Q: What is the target?

A: It is the regulatory protein RecX from Gammaproteobacteria, possibly just one domain of it. The binder is a 72-residue miniprotein with two helices.

Q: Here is the target: MGFWDKAFDVAKNVGTAAMSAVEESANETREIKLKCEGKSDDELLRMIHSDGFFSSSSKEKAIAFSTLKSRGYSAEDINAAKR

And here is the starting binder: SSDDDADEIEKLIKKLQAKILKIAALYLKLAEKNGDPEKAKRIKRYIKKLQPALKEIIELLIDMVDFQDWLQ

Structure prediction before any mutation:
Amino acid sequence: MGFWDKAFDVAKNVGTAAMSAVEESANETREIKLKCEGKSDDELLRMIHSDGFFSSSSKEKAIAFSTLKSRGYSAEDINAAKR
Amino acid sequence: SSDDDADEIEKLIKKLQAKILKIAALYLKLAEKNGDPEKAKRIKRYIKKLQPALKEIIELLIDMVDFQDWLQ
């Protein structure tokens, strides 16, 4: 009984922390999705093709890429628009 | 093909999501069995937030795989 009570408490605390981390990551992802939805096609293309120190993160680029595809762009269209 | 790979990854992620939700439901049952209604309320709140949060993360992971395939 004592060992299992302690093991349950540890598993519960780890599970609560993991749920909070998932929620925080999901909130950040939703915020990026909303920002991308508010951007023009040209702005999204600039994000995807950005390079260097101040470029968008891989997460932001992936969401921008998905956003353009949802607007009807193909992968070939996005590639052709590279500057 | 990259489309087939993304489908397989999505299936695996959905199975993981189901397991995480099942574990959370077991914690809820234990809290209810122990007669701790405040803990049961907190766990119910977490489960309610967890389902859409996991969906959001799964969609992000699929988007990242698709983007990485495009880069290569």

What is the site like?

A: It is almost entirely helical, mixing hydrophobic, polar and charged side chains. The starting binder has no reliably modelled position on it. All structures here, and the effect of every swap, are computed predictions rather than measurements. Each mutant is compared with the parent sequence, the best binder up to that point.

Q: What happens to predicted binding if we go with L30→I + I57→Q + D66→R in the binder?

A: It's roughly unchanged, so the parent sequence stays. Binder Q57 hydrogen-bonds to target S25, T29 and the A26 backbone, but R66 sits near the target's like-charged K69, which may offset that. Binder I30 makes no lasting contact.

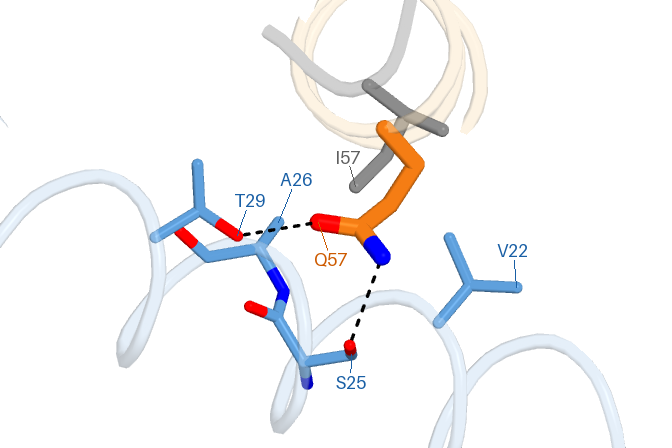
I57→Q is shown by target V22, S25, A26 and T29, with the old side chain gray, the new one orange and target residues blue. The close-ups each come from a single predicted structure, whose polar contacts are dashed; the description keeps to bonds found in a majority of the models.

Q: Is A53→R + I57→F predicted to be a stronger or weaker binder than the parent sequence?

A: Weaker, and it is dropped. Both swaps add bulk to the second helix, but neither version docks reliably, so contacts can't explain the decline.

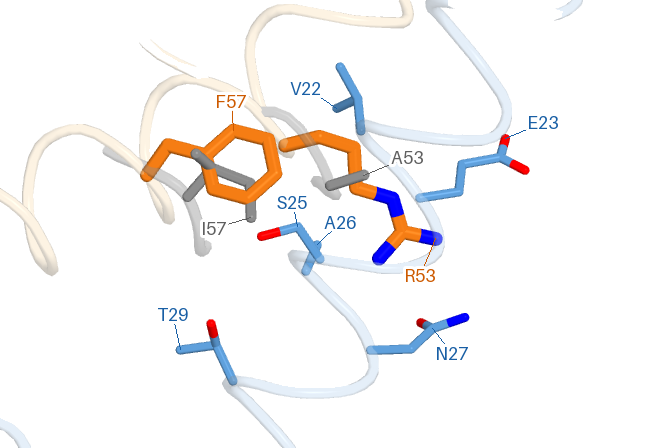
I57→F and A53→R appear with target V22, E23, S25, A26, N27 and T29.

Q: Is L30→I alone expected to be affinity-enhancing or affinity-reducing?

A: Neither, so it isn't kept. It only moves a branch point in a hydrophobic side chain on the first helix, and the binder's placement remains uncertain.

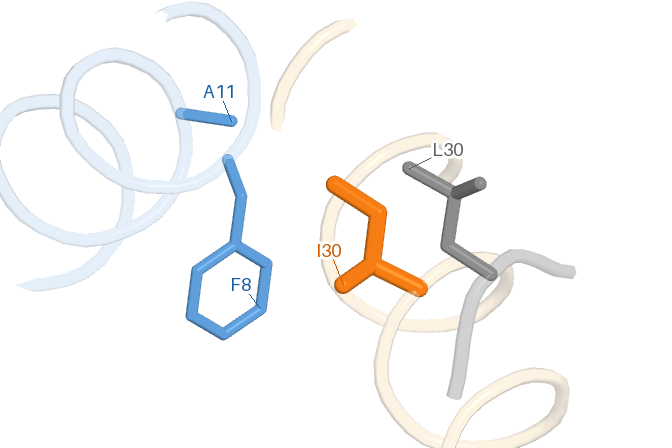
L30→I is drawn with target F8 and A11.

Q: Does S2→L + W70→Y do anything to predicted binding?

A: Yes, it strengthens it, and this becomes the parent sequence. The binder now has a defined position, with Y70 lying against target F65, A75, I78 and N79 and hydrogen-bonding to H49. A ring tipped with a hydroxyl plausibly suits this hydrophobic patch with its polar edge. Binder L2 has no consistent contact, though its contribution can't be separated out.

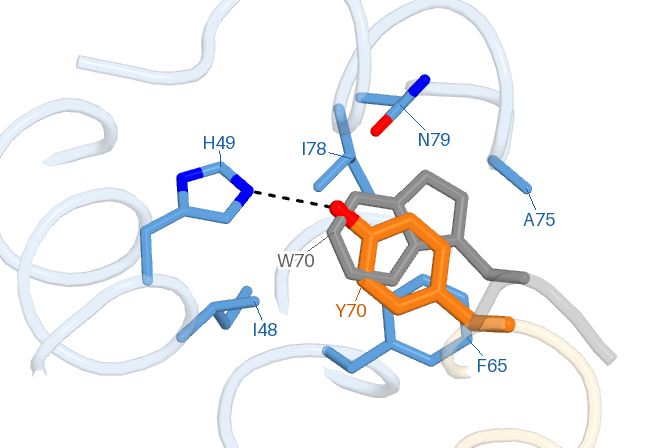
W70→Y is shown among target I48, H49, F65, A75, I78 and N79.

Q: Is predicted binding lost with A53→D + I57→L + E59→D?

A: No, a great deal is gained, and all three carry forward. Binder A53 only grazed target V22 and A26, whereas D53 rests on A26 and forms a salt bridge with R30. Binder L57 keeps the contacts with target V22 and S25, while the shorter D59 gives up a salt bridge to K33.

The binder also shifts: its L2, L12 and L16 meet target S58, V22 and M19 respectively, and its Y46 leaves M19. The new charge pair and hydrophobic contacts may both help, but no swap is isolated.

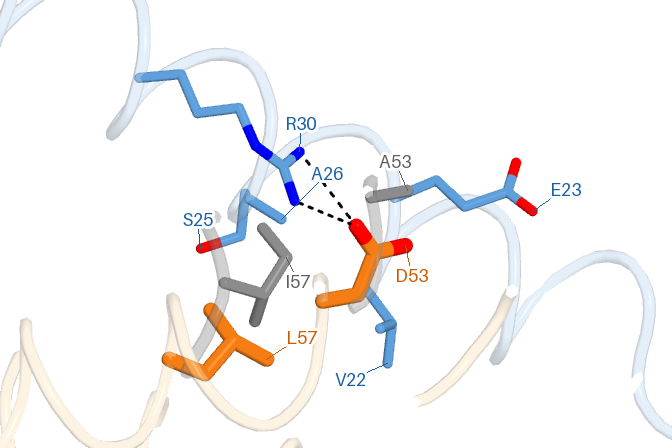
I57→L and A53→D appear with target V22, E23, S25, A26 and R30.

Q: What happens to predicted binding with I9→G + R42→V + L57→M?

A: It gets much weaker, so the parent sequence stands. Binder M57 touches target S25 and A26 instead of V22 and S25, and G9, a poor helix former, loses a faint contact with S25. Binder V42 reaches target F8 and K12, and Y46 gains contacts too, but these apparently can't replace those lost by binder L2, L12 and L16.

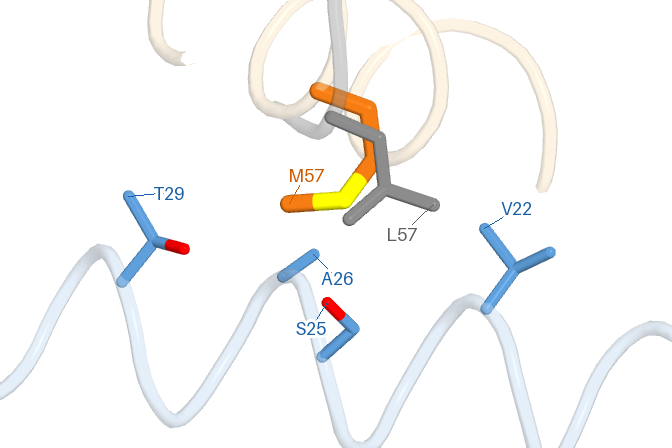
L57→M is drawn with target V22, S25, A26 and T29.

Q: Is the E56→D mutant a stronger or weaker binder in the prediction?

A: Far weaker, and it is discarded. Binder E56 lies along target A26, T29, R30 and K33, forming salt bridges with the last two. Aspartate has the same charge but is one methylene shorter, and here only brushes those residues. The backbone hydrogen bond between binder P52 and target R30 also goes. This lone swap suggests that reach matters as well as charge.

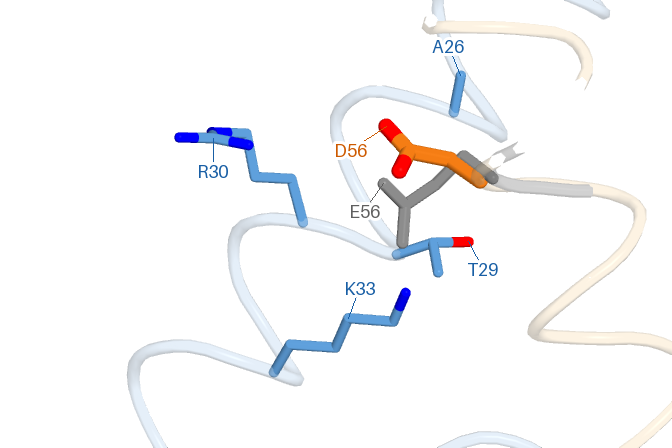
E56→D is shown by target A26, T29, R30 and K33.

Q: Is D5→R + L26→A + I43→F expected to enhance or reduce affinity?

A: It is expected to reduce it sharply, and is set aside. Binder A26 loses leucine's contact with target A7, F43 loses a light touch on A11, and R5 skims S58 as aspartate did. The binder moves, making some new contacts but detaching its L2, L12 and L16. Reshaping the hydrophobic face may be responsible.

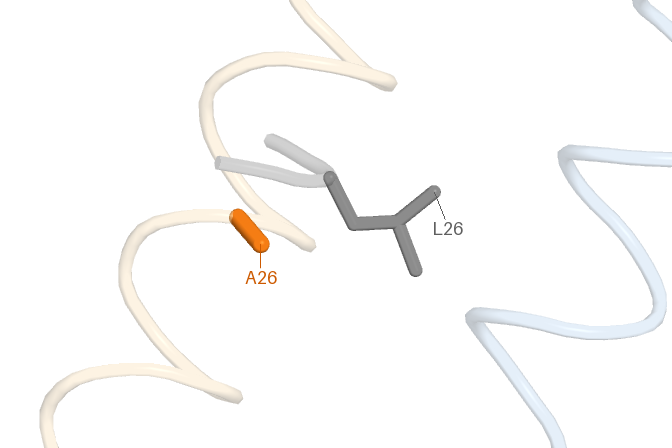
L26→A is shown with the old binder laid onto the new pose and no target residue near enough to draw.

Q: Does K29→L + P52→Y + L60→N affect predicted binding at all?

A: Yes, it weakens it, so we leave it. Binder L60 spans target T29, K59 and I63, while the polar N60 keeps only T29. Binder L29 loses lysine's contacts with target F3 and W4, and Y52 leans on R30 without the earlier backbone hydrogen bond. The pose changes, and binder L2, L12 and L16 again come away. A new salt bridge from binder K49 to target E23 seems not to compensate.

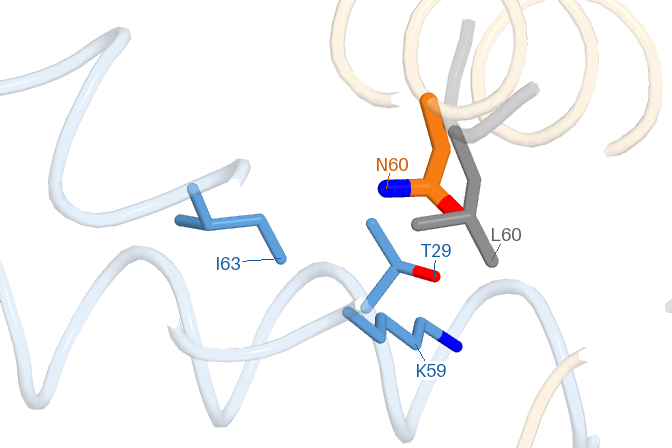
L60→N appears with target T29, K59 and I63.

Q: Is predicted binding lost with K29→F + R42→K + E56→D?

A: Yes, it declines, and the parent sequence stays. This time binder D56 does form salt bridges with target R30 and K33, but covers less of that helix than glutamate, which may be the lasting cost. Binder F29 keeps target W4 but not F3, and K42 drifts from F8. Binder P52 loses its hydrogen bond to target R30, and L60 its contact with T29.

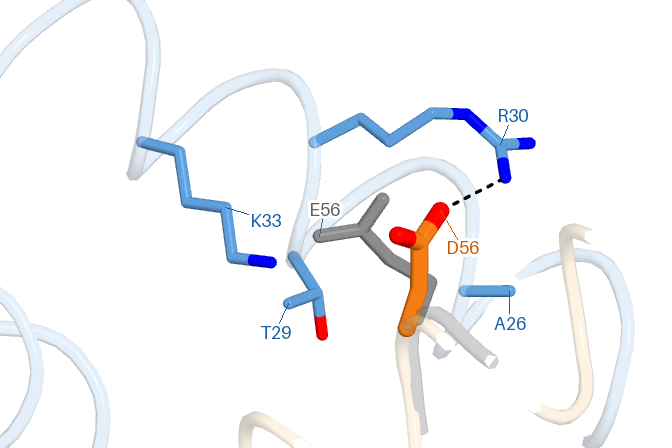
E56→D is drawn beside target A26, T29, R30 and K33.

Q: What happens to predicted binding if we go with A24→T?

A: It improves, giving a new parent sequence. Neither alanine nor threonine at this position in the binder's first helix consistently touches the target, so the contacts don't explain the gain.

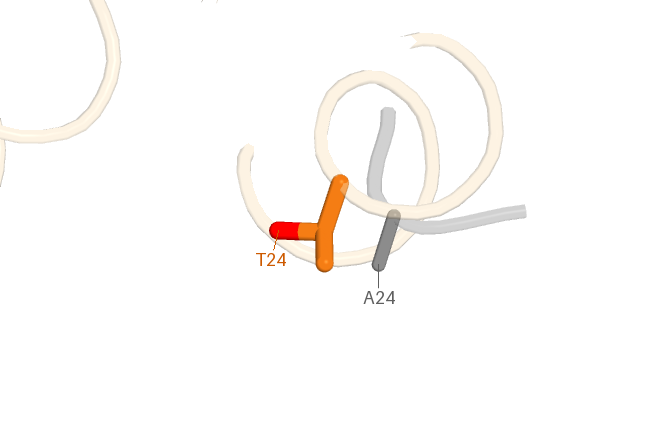
A24→T is shown with no target residue close enough to draw.

Q: Is L2→I + L26→M + L57→K predicted to bind more strongly or more weakly?

A: Much more weakly, and it isn't kept. In the parent sequence, binder L2 meets target S58, L26 nestles against W4, A7 and F8, and L57 covers V22, S25 and A26. The mutant has no dependable placement. Putting a charge on that largely nonpolar patch, near target R30, is one possible cause.

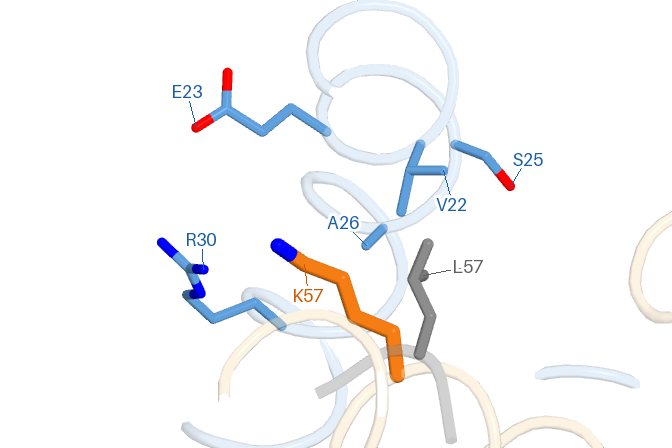
L57→K appears with target V22, E23, S25, A26 and R30.

Q: Is L12→M + K19→A + Y70→V expected to be affinity-enhancing or affinity-reducing?

A: Strongly reducing, so it is dropped. Binder V70 retains target F65 but loses I78, N79 and the hydrogen bond to H49. Binder A19 hardly reaches target M19 and can't make lysine's hydrogen bond to the V14 backbone. Binder M12 adds target S25 to A21 and V22, but L16, L26 and K29 each shed contact. The two truncations are the likelier culprits.

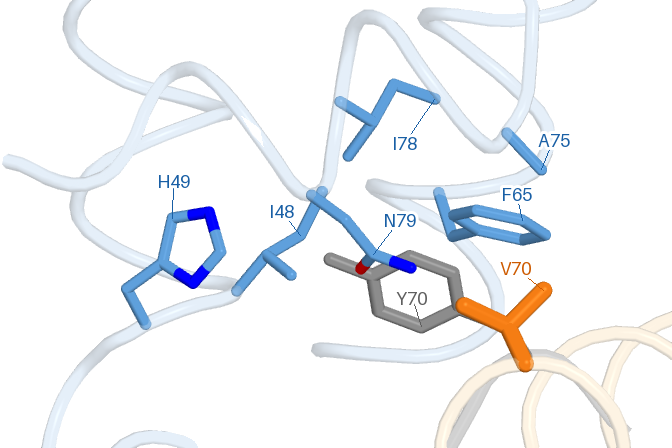
Y70→V is shown among target I48, H49, F65, A75, I78 and N79.

Q: Does I43→V + E56→Q + F67→Y do anything to predicted binding?

A: Yes, it weakens it, and the parent sequence holds. Binder Q56 has glutamate's length without its charge, so a hydrogen bond to target K33 replaces the salt bridges, plausibly a poor trade. Binder Y67 loses target I48, while V43 still touches F8. The hydrogen bonds from binder P52 to target R30 and binder Y70 to target H49 also disappear.

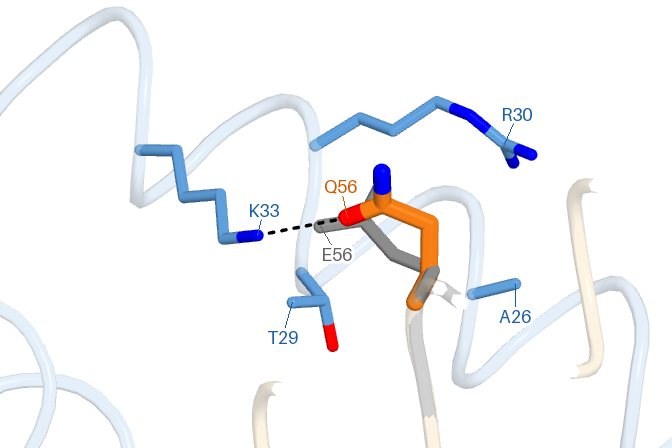
E56→Q is drawn with target A26, T29, R30 and K33.

Q: Is predicted binding lost with K19→Y + E56→Y + F67→Q?

A: Yes, it falls steeply, and this mutant is discarded. Binder Y56 touches only target K33, with no salt bridge. Binder F67 sits among target I48, K61, A62 and F65, but Q67 keeps just F65. As the binder shifts, its Y19 moves from target V14 and M19 to A7 and A11, and its E8 nears the target's like-charged E28. Losing acidic and aromatic anchors together probably contributes.

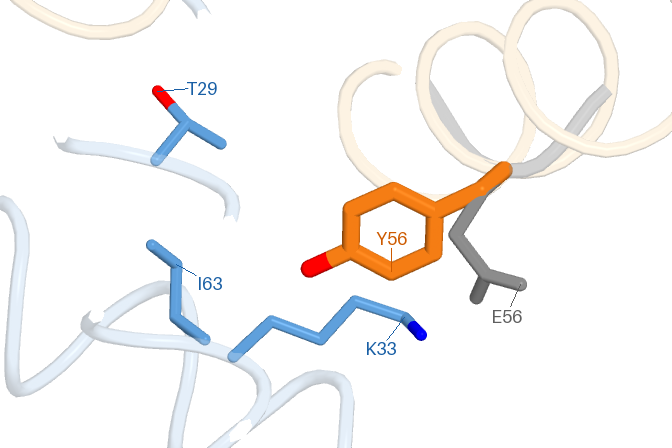
E56→Y appears with target T29, K33 and I63, the old binder laid onto the new pose.

Q: What happens to predicted binding with D5→L + D53→R + D59→L?

A: It gets far weaker, so nothing carries forward, and the mutant can't be placed with confidence. Binder D5 and D59 only graze target S58 and K33, but D53 pairs with R30. Arginine there could turn attraction into repulsion, consistent with the decline in the earlier R53 mutant, though neither isolates it.

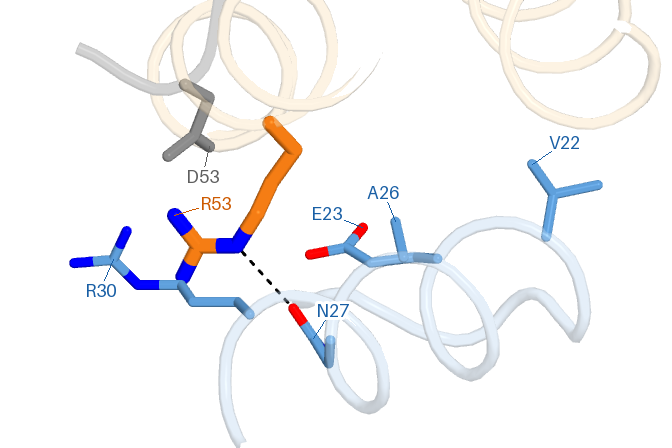
D53→R is shown by target V22, E23, A26, N27 and R30.

Q: Is L16→A predicted to be stronger or weaker than the parent sequence?

A: Neither, about on par, and leucine stays. Binder A16 still touches target M19 but loses V22, while binder E56 and D63 lose close contact with target K33 and A62 respectively. A large side chain seems dispensable here, perhaps because binder L12 and L57 also cover target V22.

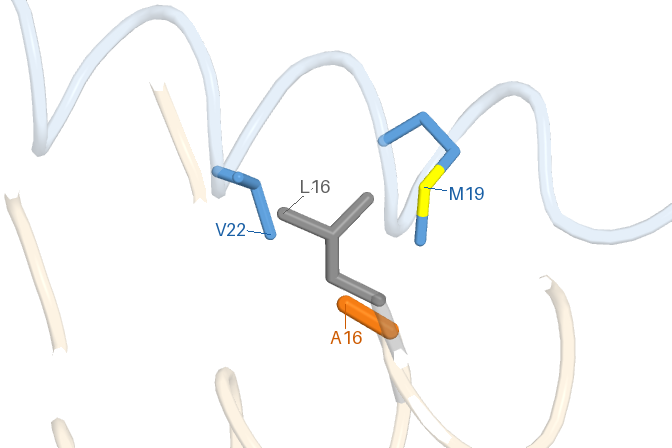
L16→A is drawn with target M19 and V22.

Q: Which design comes out best overall?

A: The one carrying S2→L + A24→T + A53→D + I57→L + E59→D + W70→Y. It is predicted to bind far better than the start, with a confidently modelled interface.

Its sequence is: SLDDDADEIEKLIKKLQAKILKITALYLKLAEKNGDPEKAKRIKRYIKKLQPDLKELIDLLIDMVDFQDYLQ

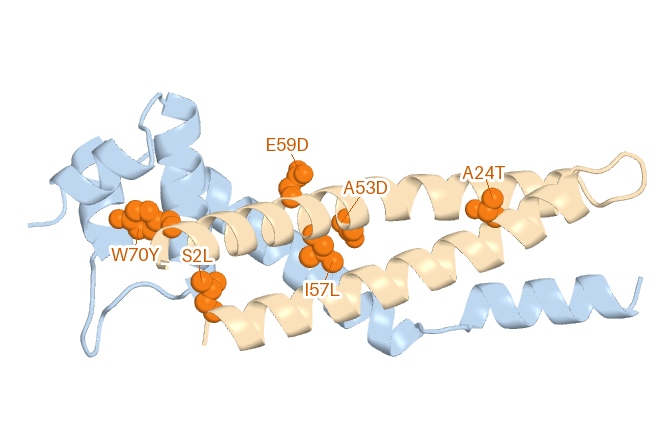
The whole final complex has the target in pale blue, the binder in pale orange and side chains that differ from the start as orange spheres.

Q: So what does this target want from a binder?

A: The predictions favor acidic residues facing target R30 and K33: glutamate at binder position 56, the best-supported requirement, and aspartate at 53. They favor leucines at binder 57 and 60 alongside, and aromatics at 67 and 70 around target F65, with the tyrosine at 70 bonding to H49. On the first helix, binder L12 and L26 supply hydrophobic contact, and K19 reaches the target backbone. Binder K39 and D66 add salt bridges to target D5 and K69.

The predictions argue against shortening or neutralizing binder E56. Less directly, since those swaps come in groups, they disfavor positive charge at binder 53 or 57, and small or polar replacements at 26, 60, 67 and 70. Binder 16 tolerates alanine, and threonine is favored at 24 for reasons the contacts don't reveal.